Nanobody substitutions against a Rhodobacter DUF1127 domain-containing protein

The binder, a nanobody, covers a mostly helical surface of a DUF1127 domain-containing protein from Rhodobacter, where charged and nonpolar side chains lie close together.

Target sequence: MTFAASLALPRRLTLEPIARKIEQFRAARAKHSKYLALLDELQNMSNRDWDDIGLSRLNAHEIARQTVYGR

Starting binder: QVQLQESGGGLVQAGGSLRLSCATSTHTLSRYHMAWFRQAPGKEREFVAVLYKRTGFTDYANSVKNRFTISRDNAKNTVYLQMNSLKPEDTAVYYCAAGRAFIPPLGIYSVDNWGQGTQVTVSS

Co-folded model of the target and the binder:
Amino acid sequence: MTFAASLALPRRLTLEPIARKIEQFRAARAKHSKYLALLDELQNMSNRDWDDIGLSRLNAHEIARQTVYGR
Amino acid sequence: QVQLQESGGGLVQAGGSLRLSCATSTHTLSRYHMAWFRQAPGKEREFVAVLYKRTGFTDYANSVKNRFTISRDNAKNTVYLQMNSLKPEDTAVYYCAAGRAFIPPLGIYSVDNWGQGTQVTVSS
């Protein structure tokens, strides 16, 4: 009746791949929302703001991608 | 020049909660990205949380994600940091920060104004 016997896993483990895919989709949507929010912030910065952070407006999409996704 | 004053720090047991407040001197708080940073003894000041001015979107350091929540009350010109499930490693001086061009992953380079800090101590 020990913890080892009670870990004989029930049928709901056959649903773990589905639950994992749903969570992966939600995580990807959340990251994409962060990317869009950051891109909107960057694209609405003034030229002085761009100069102040030492980056180029021409790289806004790249900056947002690297910030959120790491690549 | 916006002035920032933190409050709400103190001593709390591990697993406890605190809410920090950052009162601002401006009615135009919506012009600023607002953020929290912290500095533990002997360490560099590190990013905690940010609230973007245009979108209202929030982001967090991995070490505090799902435990801390940044928010803003424009009517009170105040920014908050709700800290739940506190750990001893959260012990630090917490600083409110404001920036017009602030991009938190780039660190402190884009912060225009800092508060004076409030001590948070989490005992085990």
């Amino acid at each position: 009746m020990t913890f080892a016997a009670s870990l004989a896993l029930p049928r709901r483990l056959t649903l773990e791949p589905i639950a994992r895919k749903i969570e992966q989709f939600r995580a990807a949507r959340a990251k994409h929302s962060k990317y869009l929010a950051l891109l909107d912030e960057l694209q609405n910065m003034s030229n002085r703001d761009w100069d102040d952070i030492g980056l180029s407006r021409l790289n806004a999409h790249e900056i947002a991608r690297q910030t959120v996704y790491g690549r | 020049q916006v002035q920032l004053q933190e409050s709400g720090g103190g001593l709390v047991q591990a697993g406890g909660s605190l809410r920090l407040s950052c009162a601002t001197s401006t009615h135009t708080l919506s012009r600023y990205h607002m953020a929290w940073f912290r500095q533990a003894p002997g360490k560099e000041r590190e990013f905690v949380a940010v609230l973007y001015k245009r979108t209202g979107f929030t982001d967090y350091a991995n070490s505090v994600k799902n435990r801390f929540t940044i928010s803003r009350d424009n009517a009170k010109n105040t920014v908050y940091l709700q800290m739940n499930s506190l750990k001893p490693e959260d012990t630090a001086v917490y600083y409110c920060a404001a920036g017009r061009a602030f991009i938190p992953p780039l660190g402190i380079y884009s912060v225009d104004n800092w508060g004076q800090g409030t001590q948070v101590t989490v005992s085990s």

All structures and outcomes here come from computation, and none is measured in an experiment. Residues are numbered sequentially along each chain, not by an antibody convention. Each design is made from, and compared with, the best one so far, called the template.

1. The substitutions are D to G at position 59 and R to E at position 100. In CDR2, D59 forms a salt bridge with target K34, while R100 in CDR3 grazes target D49. Predicted binding falls far behind the template's, and no reliable pose emerges. Losing the salt bridge and placing an acid near D49 could both contribute.

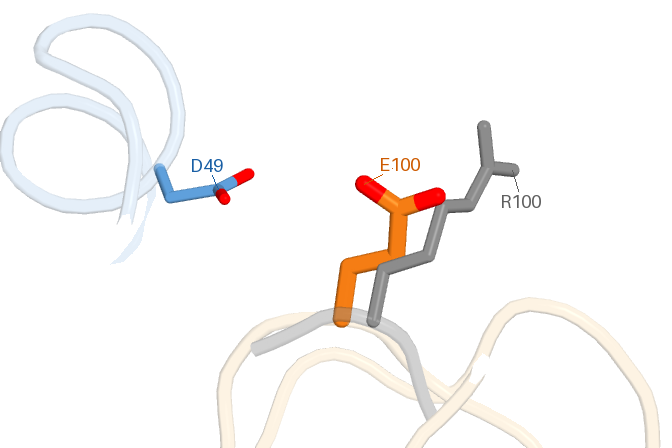
R to E at position 100 near target D49, with the old side chain gray, the new one orange and the target blue. Here and below, any dashes link polar atoms that lie close in one sampled model; the discussion ignores those that don't recur across predictions.

2. This design combines T to N at position 55 with R to V at position 100. T55 rests against target A37, D40 and E41 and hydrogen bonds to E41; R100 skims target D49. Modelled binding worsens, and the binder's placement is uncertain. Asparagine may fit threonine's niche poorly, although removing the arginine could also be responsible.

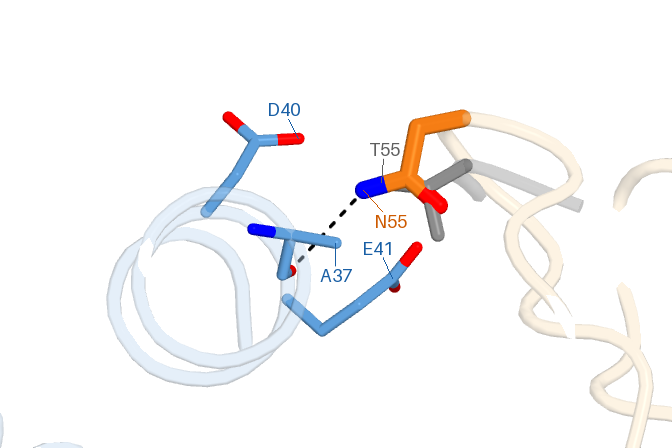
T to N at position 55, with target A37, D40 and E41.

3. The only substitution is Y to S at position 52, where the CDR2 tyrosine lies against target E41. It is likely detrimental to binding relative to the template. No dependable complex is available, but the small serine plausibly leaves empty space that the ring fills.

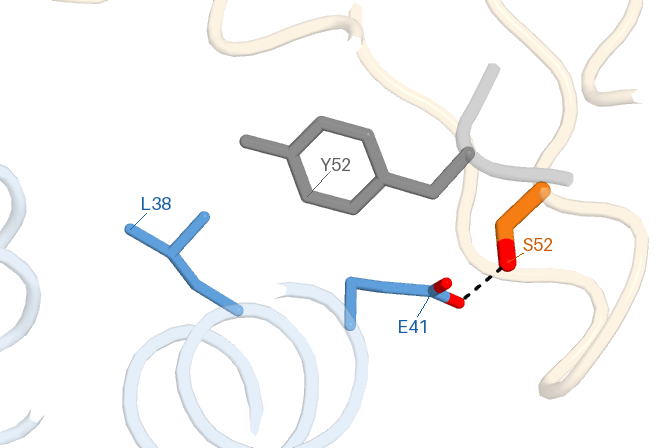
Y to S at position 52, with target L38 and E41.

4. S to E at position 110 alters a CDR3 residue that just reaches target I53. Computed binding trails that of the template. The pose is unresolved, though repulsion from the target's nearby D49 and D52 is a reasonable explanation.

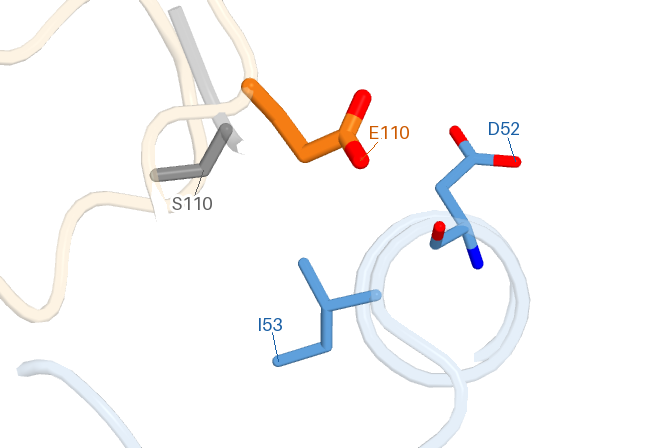
S to E at position 110, beside target D52 and I53.

5. R to S at position 54 accompanies P to S at position 105. R54 makes a salt bridge with target D40 and contacts E41 and N44, while P105 leans on target T67. Predicted binding holds about level, and the template stays. S54 retains only the backbone hydrogen bond to E41, and S105 adds a hydrogen bond to T67. Binder F57 shifts toward target L38 and V68, and binder L106 meets target I63, so gains may offset losses.

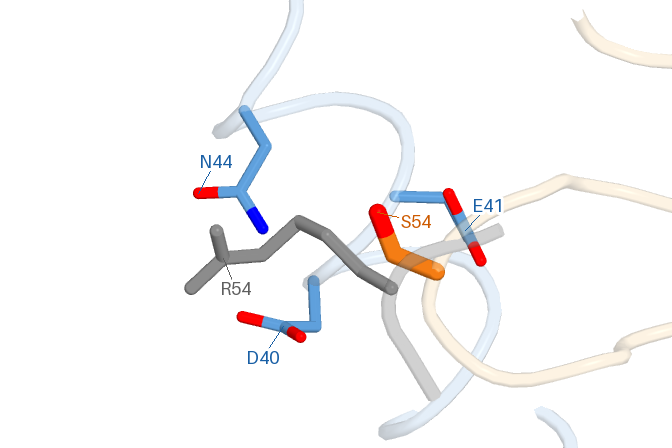
R to S at position 54, with target D40, E41 and N44.

6. Y to S at position 52 is paired with P to V at position 105, replacing residues that touch target E41 and T67, respectively. The pair is likely beneficial for binding, and this design becomes the template. S52 hydrogen bonds to E41, and V105 lies against target Q66 and T67. Binder F57 and L106 gain contact with target L38 and I63, respectively. Only the valine separates this from design 3, so it accounts for that difference, perhaps by letting CDR3 settle better against the helix.

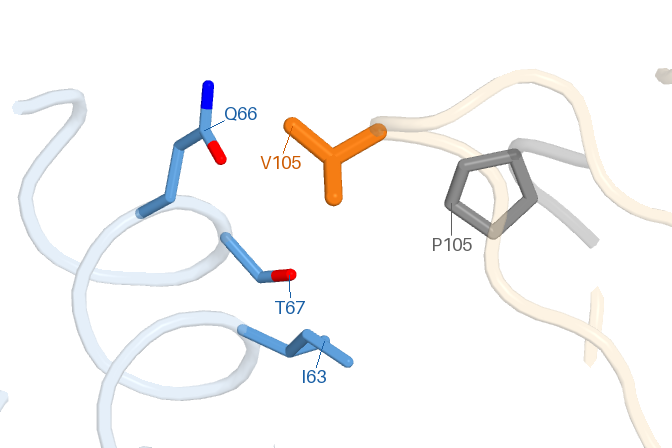
P to V at position 105 near target I63, Q66 and T67, with the old binder overlaid on the new pose.

7. The substitutions are S to P at position 52 and R to N at position 54. Both old residues hydrogen bond to target E41, and R54 also pairs with target D40. Expected binding is far below the template's, with no trustworthy pose. Proline removes the hydroxyl and may distort CDR2, while asparagine gives up the charge; their effects cannot be separated.

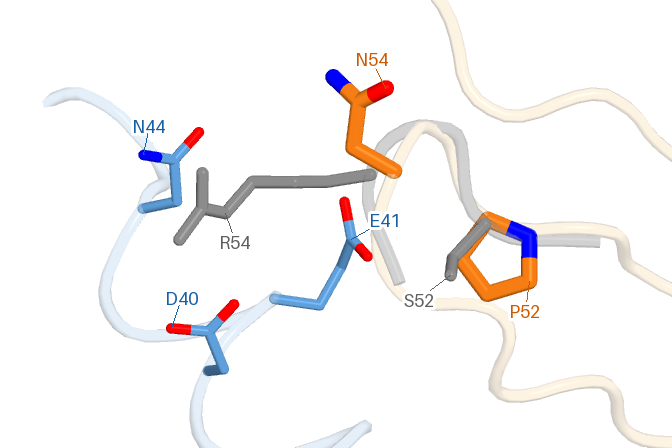
S to P at position 52 and R to N at position 54, overlaid on the template's pose near target D40, E41 and N44.

8. F to D at position 57 replaces a CDR2 ring that sits against target K34, L38 and T67. Modelled binding worsens sharply, and the binder finds no convincing position. A short, charged side chain probably cannot cover this largely nonpolar patch, and would be costly to bury there.

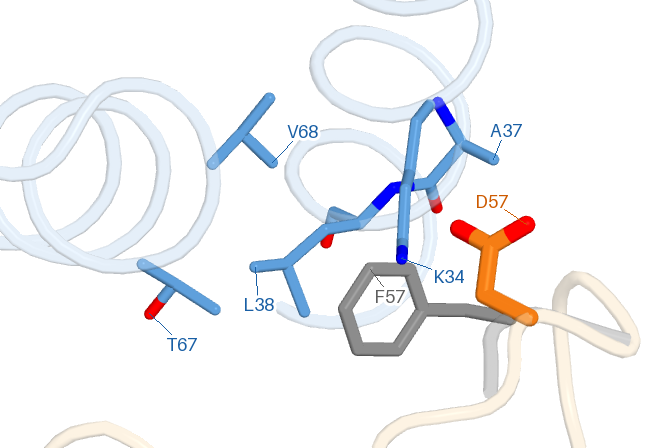
F to D at position 57, overlaid on the template's pose near target K34, L38 and T67.

9. F to M at position 57 changes the same contact with target K34, L38 and T67. This is likely very detrimental to binding, and the complex is poorly defined. Since methionine is also nonpolar, the result suggests that the ring's broad, rigid shape matters as well as its hydrophobicity.

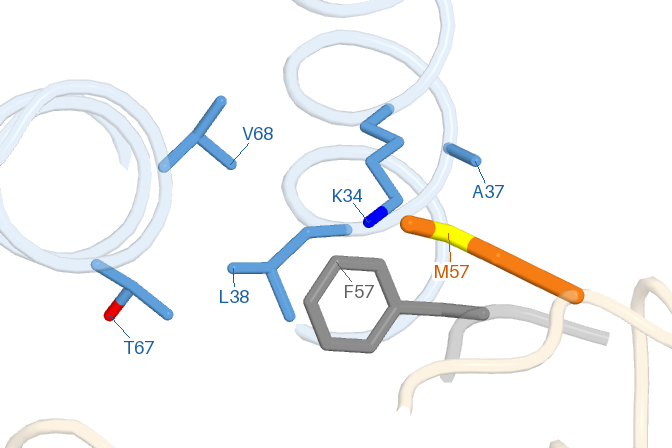
F to M at position 57, with target K34, L38 and T67.

10. S to K at position 52 joins S to E at position 110. S52 hydrogen bonds to target E41, and S110 brushes target I53. Predicted binding lags far behind the template's, without a settled pose. The glutamate is already unfavorable alone in design 4, and lysine may be too long for its site despite a charge complementary to E41.

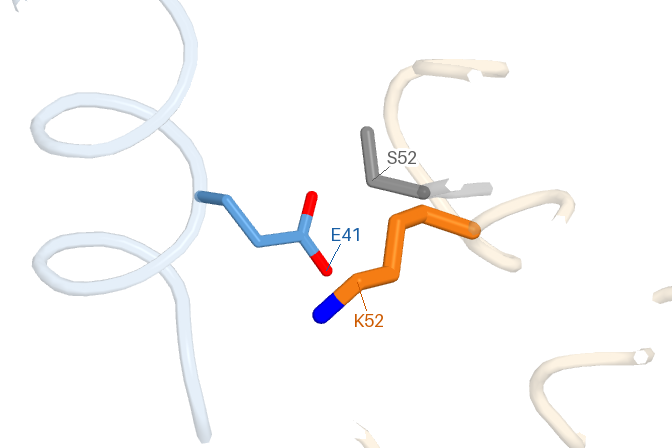
S to K at position 52, beside target E41.

11. This design carries G to K at position 56 and I to M at position 103. G56 has marginal contact with target E41, and I103 in CDR3 rests on target I63. Computed binding drops steeply, leaving no reliable structure. Lysine might crowd CDR2, or flexible methionine might fill the nonpolar hollow around I63 less well than branched isoleucine.

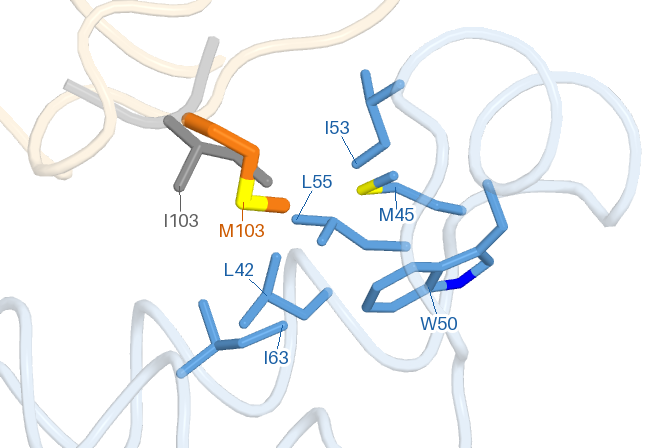
I to M at position 103, among target L42, M45, W50, I53, L55 and I63.

12. S to H at position 52 comes with L to N at position 106. The serine hydrogen bonds to target E41, and the leucine touches target I63. Together the substitutions are expected to harm binding greatly. The new contacts are uncertain, but histidine may disturb the bonding around E41, and asparagine is a poor partner for an isoleucine side chain.

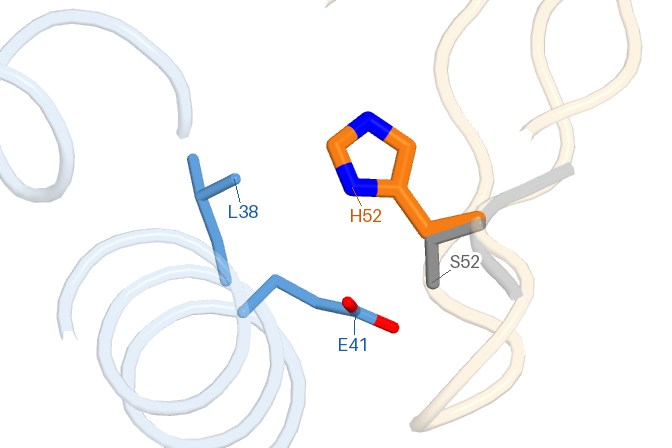
S to H at position 52, with target L38 and E41.

13. The substitutions are F to L at position 57 and T to Y at position 58. F57 covers target K34, L38 and T67, whereas T58 hardly reaches K34. Modelled binding falls well short of the template's, by a large margin and without a credible pose. This fits a need for the ring at 57, though the bulky new tyrosine may contribute.

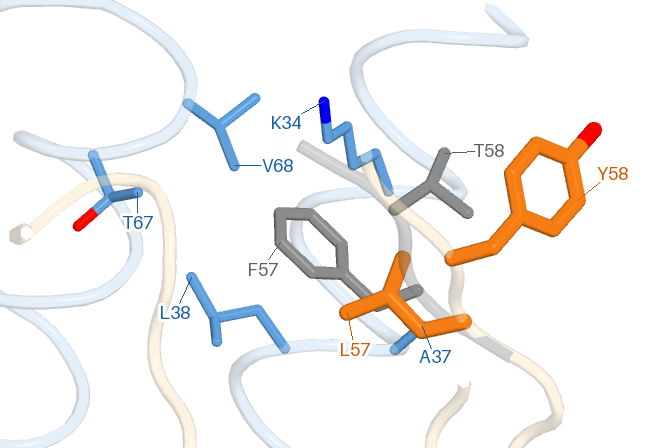
F to L at position 57 and T to Y at position 58, near target K34, L38 and T67.

14. S to L at position 110 replaces the serine at the edge of target I53. Predicted binding improves, and the design becomes the template. L110 now sits against I53, although binder A101 loses its contact there and binder I108 leaves target L55. The likely advantage is a longer side chain that reaches I53 without bringing negative charge toward the neighboring aspartates.

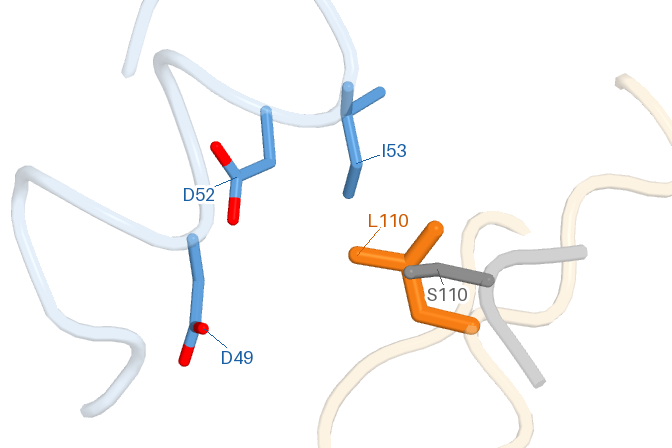
S to L at position 110, with target D49, D52 and I53.

15. F to E at position 57 is combined with V to L at position 105. F57 contacts target K34 and L38, and V105 contacts target Q66 and T67. The combination is likely to be severely detrimental to binding, and no clear pose results. Given designs 8 and 9, losing the ring could suffice, so little can be concluded about leucine at 105.

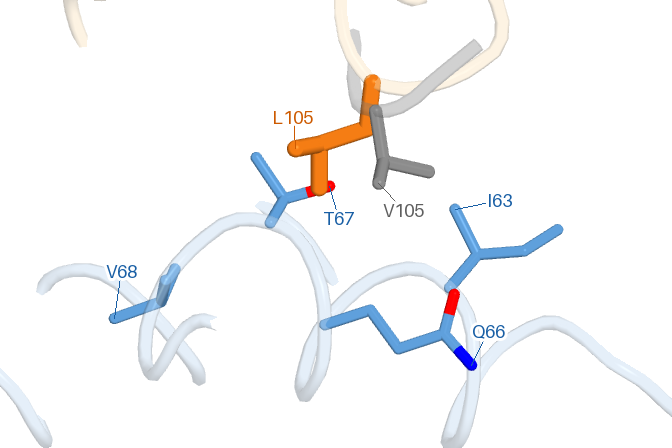
V to L at position 105, overlaid on the template's pose near target I63, Q66, T67 and V68.

16. G to K at position 56 accompanies P to I at position 104. G56 grazes target E41, while P104 nestles against target L38 and T67. Computed binding is far weaker than the template's, and the arrangement is unresolved. Proline may hold CDR3 in a useful shape, but the lysine, shared with design 11, is an equally plausible cause.

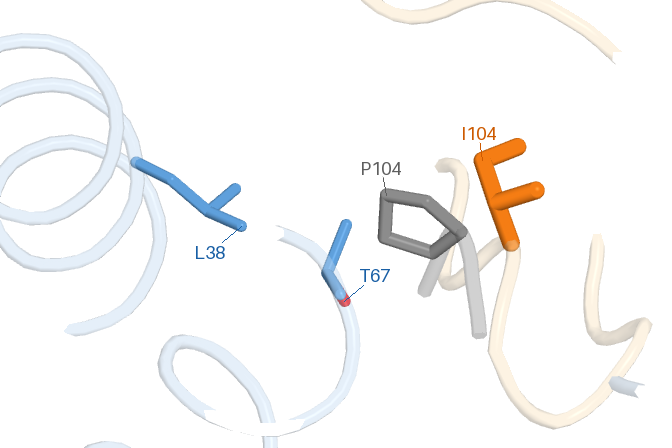
P to I at position 104, with target L38 and T67.

17. The substitutions are H to S at position 33, in CDR1, and G to L at position 56. Both old residues touch target E41 only lightly. Modelled binding improves, making this the template. The new residues remain peripheral to E41, but the backbone of binder K53 now hydrogen bonds to it, and binder F57 reaches target V68. Binder R54 loses packing against E41, as does V105 against target T67. An indirect adjustment of CDR2 is possible, though the contacts do not show which substitution helps.

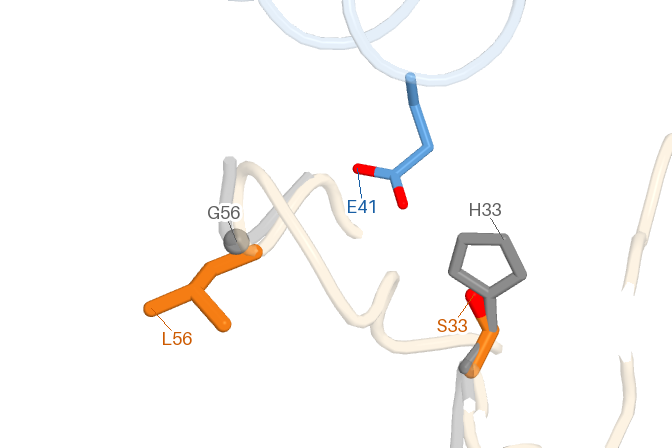
H to S at position 33 and G to L at position 56, with target E41.

18. L to N at position 110 changes a side chain lying against target D52 and I53. It is likely neutral for binding, and the template keeps its leucine. N110 still contacts I53, while binder A101, V105 and I108 regain target I53, T67 and L55, respectively. Asparagine is close to leucine in size, suggesting that reach and lack of charge matter more here than hydrophobicity.

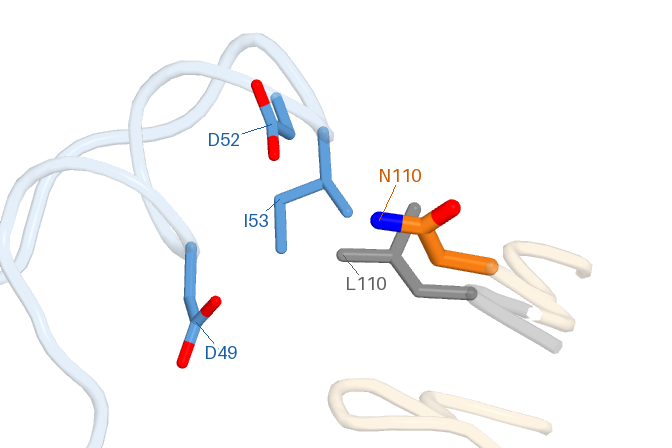
L to N at position 110, with target D49, D52 and I53.

The best overall is design 17, which is predicted to bind far better than the start, with moderate confidence in its modelled interface. It carries H to S at position 33, Y to S at position 52, G to L at position 56, P to V at position 105 and S to L at position 110.

Final binder: QVQLQESGGGLVQAGGSLRLSCATSTHTLSRYSMAWFRQAPGKEREFVAVLSKRTLFTDYANSVKNRFTISRDNAKNTVYLQMNSLKPEDTAVYYCAAGRAFIPVLGIYLVDNWGQGTQVTVSS

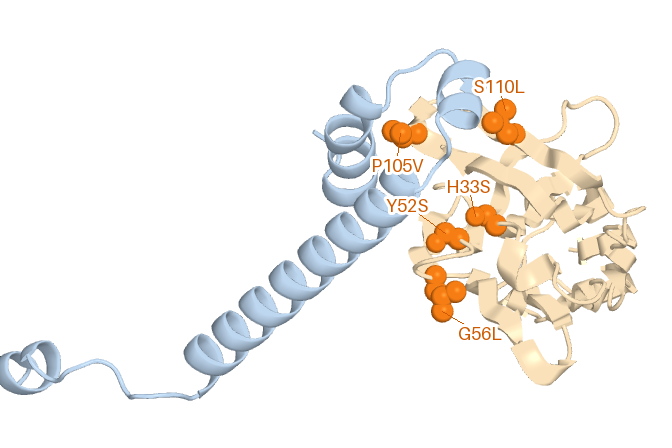
The final complex, with the target pale blue, the binder pale orange and side chains that differ from the start as orange spheres.

The predictions favor a binder whose CDR2 surrounds target E41 with hydrogen bonds, from the hydroxyls of S52 and T55 and the backbone of positions 53 to 55. Serine at 52 is favorable in combination with valine at 105, but not alone. Binder R54 pairs with target D40, although serine is tolerated there alongside serine at 105. The clearest preference is for phenylalanine at 57, against target K34, L38, T67 and V68.

In CDR3, the favored design places nonpolar side chains at 101, 103, 106 and 108 over target L42, M45, I53 and I63, valine at 105 by target Q66, and arginine at 100 by target D49 and D52. Position 110 suits a medium-sized, uncharged residue such as leucine or asparagine. The predictions argue most directly against an acid at 110 or loss of the ring at 57. On the weaker evidence of paired substitutions, they also discourage lysine at 56, proline, lysine or histidine at 52, and giving up the arginine at 100.